Nanobody design against a LytTR family transcriptional regulator

The target is a LytTR family transcriptional regulator from Eubacteriales.

Target sequence: MKVDIRIDPACGEPAVTITAPALTDEIKALAARLEGGAALVGWDGARAVPLEEADILRCYGEEKGVRVQTPGGVYDLKERLYELEARLDRHAFARISHSEIVNLRKITALDLSLTGTIRITLAGGTVCYASRRYVKKIKEALGL

Starting nanobody, numbered sequentially along the chain: EVQLVESGGGLVQAGGSLRLSCVASGISIGSFSNAWYRQPPGNERDWVATILNDVALYADSVKGRFTVSRDNAKNTLYLQMNSLEPEDTATYYCWDARHKIWGQGTLVTVSS

All structures and outcomes here are computed predictions, and none has been tested experimentally.

Round 1. The modeled complex suggests that A35L/L52M/V55I loosens binding relative to the reference, the best design so far and here the starting nanobody. In the reference, A35 in CDR1 grazes target G143, while in CDR2, L52 lies against target I107 and L142, and V55 against target T108 and A109. The variant has no reliable pose. Its larger side chains may crowd the interface, but no single edit can be blamed, and all are dropped.

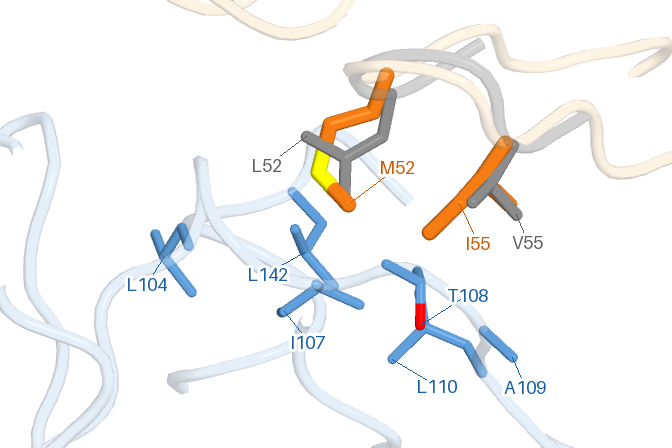
L52M and V55I near target I107, T108, A109 and L142, with old side chains in gray, new ones in orange and target residues in blue. The close-ups each come from a single predicted structure, whose polar contacts are dashed; the discussion ignores those that don't recur across predictions.

Round 2. For R98S, the predicted effect is strongly favorable for binding. R98 in CDR3 rests on target H91 but brings its positive charge close to target R105. The small, neutral serine only brushes R105, so relief of charge repulsion is the likely benefit. Elsewhere, binder W47 gains a hydrogen bond to the target G143 backbone as binder Y37 loses one. R98S enters the reference.

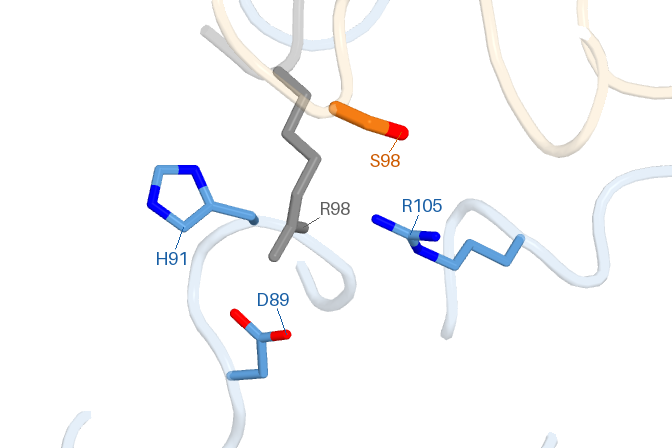
R98S with target D89, H91 and R105.

Round 3. Per the model, S33F/L52M/S98Y probably impairs recognition of the target severely. In the reference, S33 in CDR1 hydrogen-bonds to the target L142 backbone, L52 touches target I107, L110 and L142, and S98 makes little contact. Phenylalanine cannot form the serine's bond and needs much more room, which is one possible cause. The variant cannot be placed with confidence, so the edits cannot be separated, and none is kept.

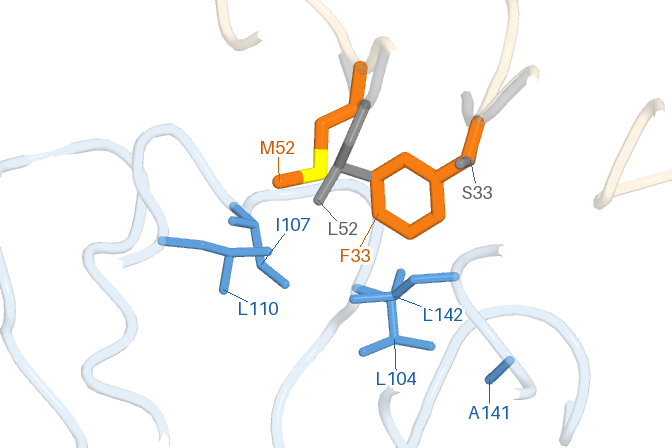
L52M and S33F near target I107, L110 and L142, with the variant laid onto the earlier design's pose.

Round 4. The model suggests that F32R/S33Y/N53K loosens binding sharply against the reference. F32 in CDR1 covers target L104, R105 and L142, and N53 in CDR2 hydrogen-bonds to the target backbone at L104 and I107 while leaning on R105. The edits put two positive charges where R105 could repel them and replace the small S33 with a ring. Any of these could explain why no dependable pose emerges. The reference stands.

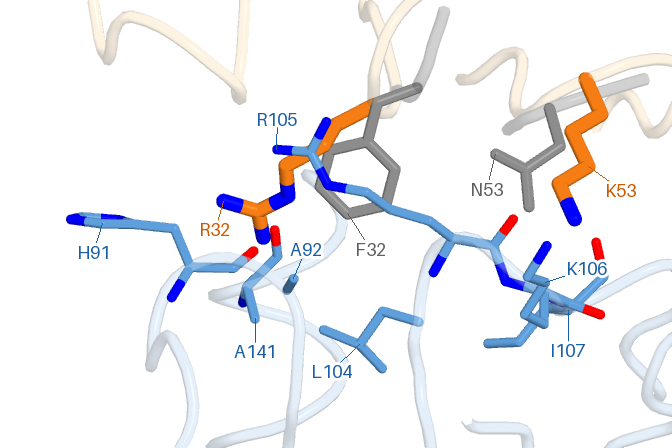
F32R and N53K near target L104, R105 and I107, with the variant laid onto the earlier design's pose.

Round 5. F32I/V55A/S98Y has a favorable predicted effect on binding. Where S98 hardly reaches the target, Y98 hydrogen-bonds to target D89, packs against D89, H91, A92 and R105, and adds a backbone hydrogen bond to H91. I32 keeps target L104 and R105 but gives up L142, and A55 all but leaves target T108. Binder S31 also gains a hydrogen bond to R105. The tyrosine's contacts are the most visible gain, though this round cannot apportion credit. All three edits carry forward.

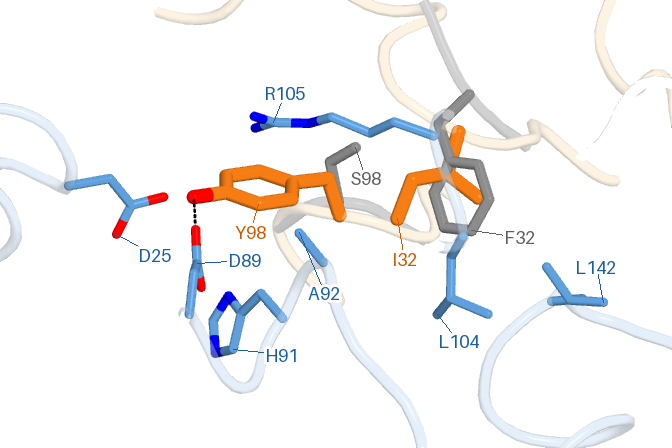
F32I and S98Y near target D89, H91, L104 and R105, with the old binder laid onto the new pose.

Round 6. According to the model, S31Y/L57Y/Y98D probably impairs recognition. Y57 in CDR2 extends the leucine's contact with target L112 to L110 and L144, and hydrogen-bonds to the L110 backbone. However, Y31 in CDR1 loses the serine's bond to target R105, and D98 keeps only a faint touch on target H91 out of the tyrosine's whole network. These losses appear to outweigh the gain, and the reference is unchanged.

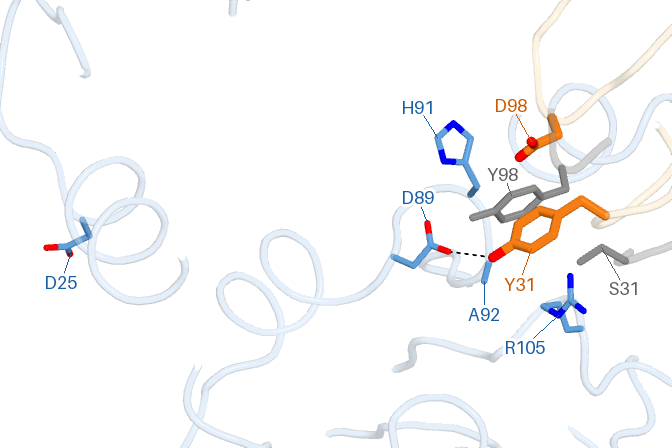
Y98D and S31Y with target D89, H91, A92 and R105.

Round 7. The modeled complex suggests that K100R leaves binding about the same as in the reference. Lysine and arginine at this CDR3 position both rest against target H91. Each is long and positively charged, and the swap adds no new contact, so they seem interchangeable here. The reference keeps K100.

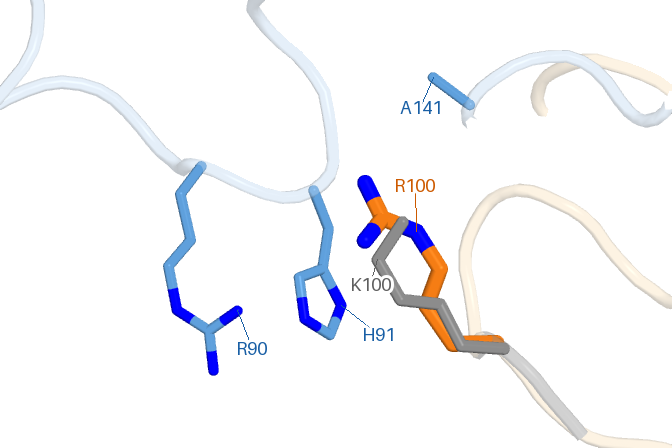
K100R near target R90 and H91.

Round 8. For S31D/S33I/A97Q, the computed effect is unfavorable for binding. D31 turns the hydrogen bond with target R105 into a salt bridge. Q97 in CDR3 reaches the target H91 backbone, whereas alanine only skims target A141 and L142. I33 touches L142 but has no hydroxyl to bond with its backbone as serine does. That lost bond is a plausible cost, although the edits are not tested separately here. None is retained.

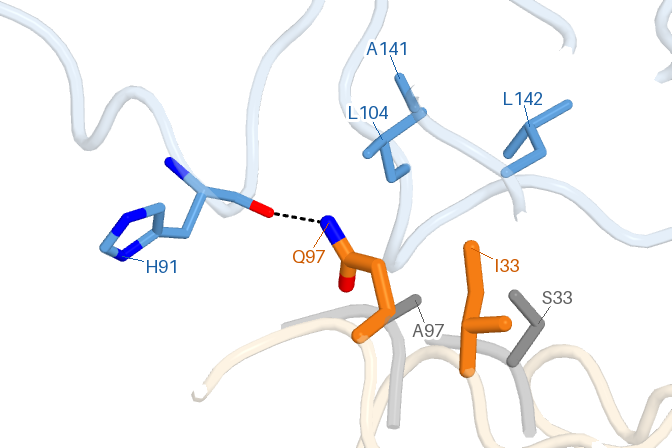
S33I and A97Q with target H91, A141 and L142.

Round 9. Per the model, L52S/A55S/Y98D probably impairs recognition severely. The edits remove the leucine that lies on target I107 and T108, add a hydroxyl at a position that scarcely meets T108, and replace the tyrosine with an acid that could repel target D89. No convincing pose results. Stripping two large contact side chains at once is a likely reason, and the reference holds.

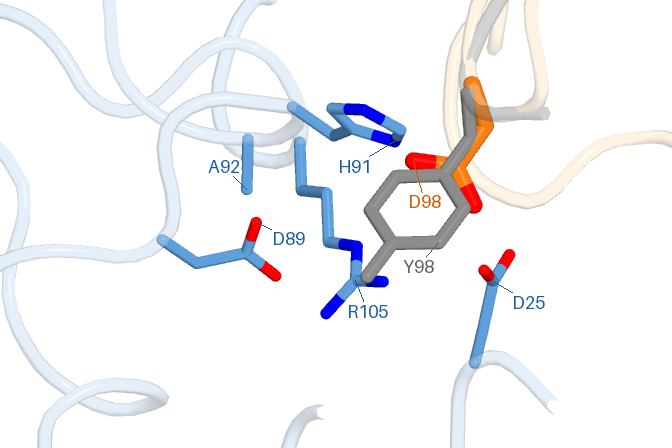
Y98D near target D89, H91 and R105, with the variant laid onto the earlier design's pose.

Round 10. The model suggests that A56L makes no real difference to binding. Neither side chain at this CDR2 position has a lasting contact with the target, which fits the outcome. Nearby, binder L52 shifts from target T108 to L110 with no evident benefit. The edit is not adopted.

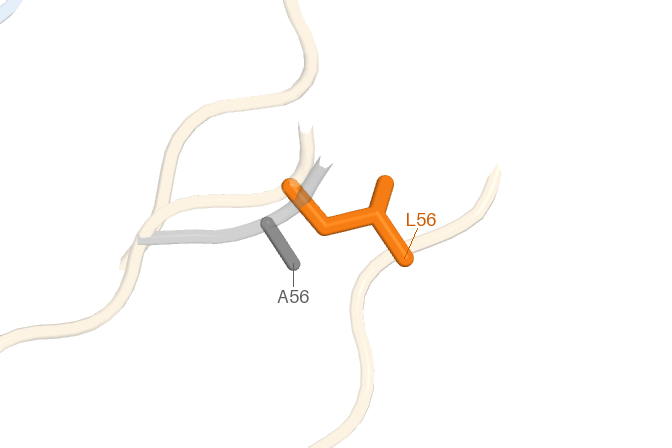
A56L, with no target residue close enough to be drawn.

Round 11. L52I has a roughly neutral predicted effect on binding. Isoleucine keeps the contact with target I107 and loses the one with T108. The hydrophobic contact with I107 is presumably the more useful one, and either isomer can supply it. L52 stays.

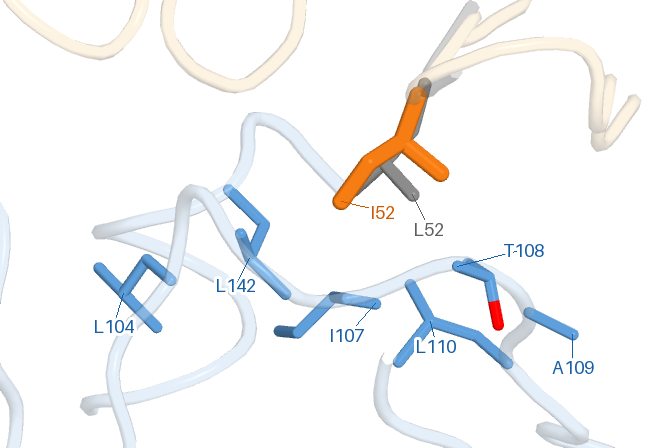
L52I with target I107, T108, L110 and L142.

Round 12. According to the model, S31E probably leaves recognition of the target intact, with no clear gain. Glutamate forms a salt bridge with target R105 in place of the serine's hydrogen bond, while binder W95 loses contact with target L142 and G143. That loss, or the cost of pulling charged groups out of water, may cancel the benefit of the pairing. The reference keeps S31.

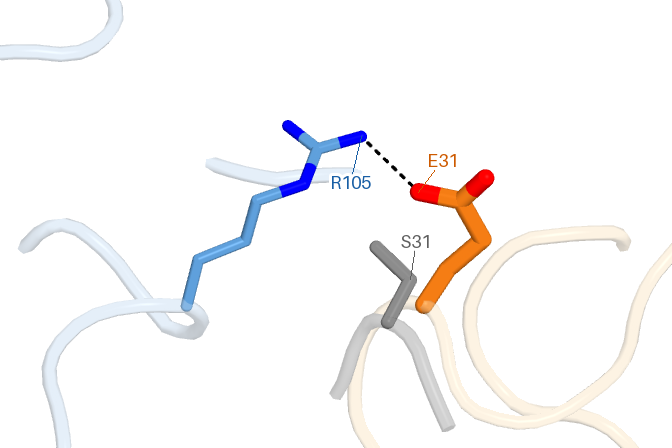
S31E with target R105.

Round 13. The modeled complex suggests that S33Y, versus the reference, loosens binding drastically. This edit alone is enough to leave the nanobody without a trustworthy pose. Serine holds its hydroxyl against the target L142 backbone, and tyrosine probably cannot fit that space. Together with the phenylalanine and isoleucine variants, this points to a site for a small hydrogen-bonding residue, and it could account for rounds 3 and 4. S33 remains.

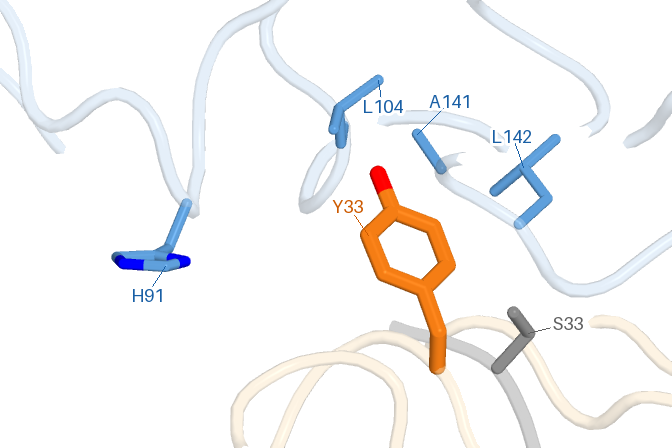
S33Y near target L104, A141 and L142.

Round 14. For I32F/H99Y/K100R, the predicted effect is strongly unfavorable for binding. F32 keeps target L104 and R105 and regains L142, Y99 in CDR3 loses the histidine's glancing contact with target D25, and R100 stays on target H91. Binder Y98 loses target A92. Since K100R alone is neutral, suspicion falls on the other two edits or the combination, but the contacts do not explain so large a drop. The variant is set aside.

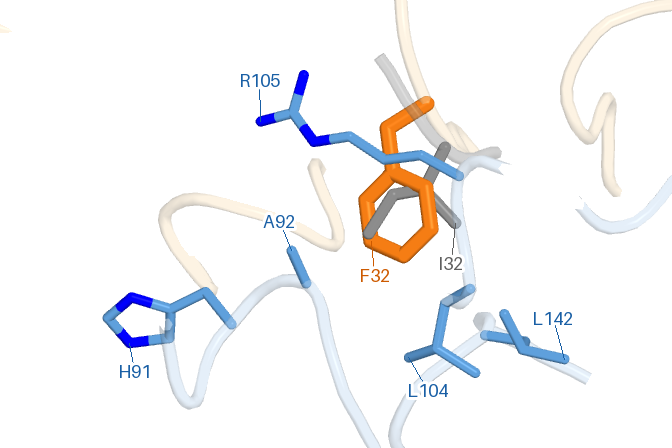
I32F with target A92, L104, R105 and L142.

Round 15. Per the model, S31D/T50L/A97L probably impairs recognition greatly. D31 again forms a salt bridge with target R105, and L97 presses on target A141 and L142, which alanine hardly reaches. L50 in CDR2 still touches target L144 but loses the threonine's hydrogen bond to the G143 backbone. Binder W47 also loses its bond to G143, although Y37 gains one. The added bulk may disturb how the end of the target chain sits on the nanobody. No edit is carried forward.

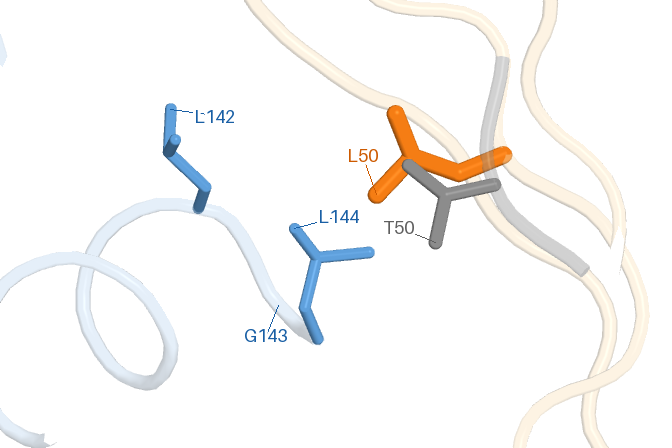
T50L with target L142, G143 and L144.

Round 16. The model suggests that I32E loosens binding sharply against the reference. Isoleucine lies against target L104 and R105, and with glutamate the complex has no reliable pose. An acid might seem a match for R105, but the arginine variant in round 4 also lost its pose, and the position appears to need a nonpolar side chain beside L104. I32 stays.

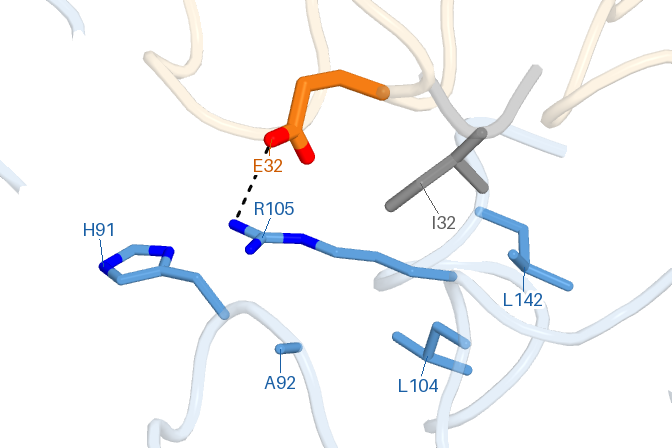
I32E near target A92, L104 and R105.

Round 17. Y98L has a strongly unfavorable computed effect on binding. Leucine still touches target H91 but loses the hydrogen bonds to D89 and H91 and the packing on D89, A92 and R105. Binder S31 also loses its bond to R105. This single edit shows that the tyrosine matters, probably because it combines a broad ring with a hydroxyl that reaches D89. Y98 is retained.

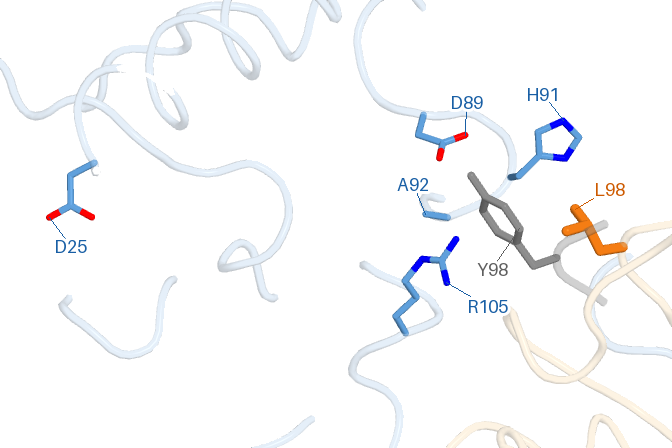
Y98L with target D89, H91, A92 and R105.

Round 18. According to the model, N34Q/A56L/K100R probably enhances recognition of the target. Positions 34, in CDR1, and 56 have no stable target contact before or after, and R100 rests on target H91 as lysine does. Elsewhere, binder I32 gains target A92, N53 regains its hydrogen bond to the target L104 backbone, and L52 moves from target T108 to L110. A56L and K100R are each neutral alone, so N34Q or the combination may act indirectly, but the contacts do not settle which. All three edits join the reference.

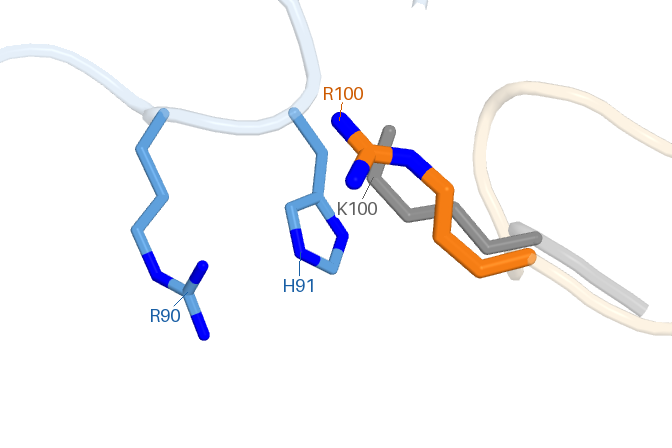
K100R with target R90 and H91.

The round 18 design is the best overall and is predicted to bind far better than the start, with a confidently modeled interface. It differs from the start by F32I/N34Q/V55A/A56L/R98Y/K100R.

Final nanobody: EVQLVESGGGLVQAGGSLRLSCVASGISIGSISQAWYRQPPGNERDWVATILNDALLYADSVKGRFTVSRDNAKNTLYLQMNSLEPEDTATYYCWDAYHRIWGQGTLVTVSS

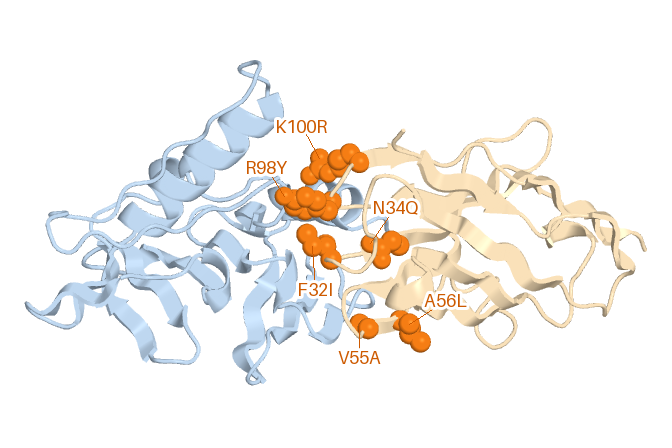
The final complex, with the target in pale blue, the binder in pale orange and side chains that differ from the start as orange spheres.

The predictions favor a binder that covers the target's D89–A92 loop, its L104–L110 stretch and its terminal L142–L144. At the loop, they favor tyrosine at binder position 98, bonded to target D89 and lying across H91 and R105. Binder position 32 calls for a hydrophobic side chain against target L104, with isoleucine in the best design. Binder N53 bonds to the target backbone at L104 and I107, and leucine or isoleucine at binder position 52 covers I107.

At the target's terminus, the favored arrangement has small hydroxyl side chains, binder S33 and T50, bonded to the backbone of L142 and G143. Binder Y37, W47, L57 and W95 pack around this segment. Binder position 31 accepts serine or glutamate opposite target R105, with no predicted gain from the salt bridge, and position 100 accepts lysine or arginine.

The predictions argue against bulk at binder position 33, a charge at 32, and arginine or a smaller replacement for tyrosine at 98. Replacing binder T50 or N53 also looks risky, though each was changed only alongside other edits.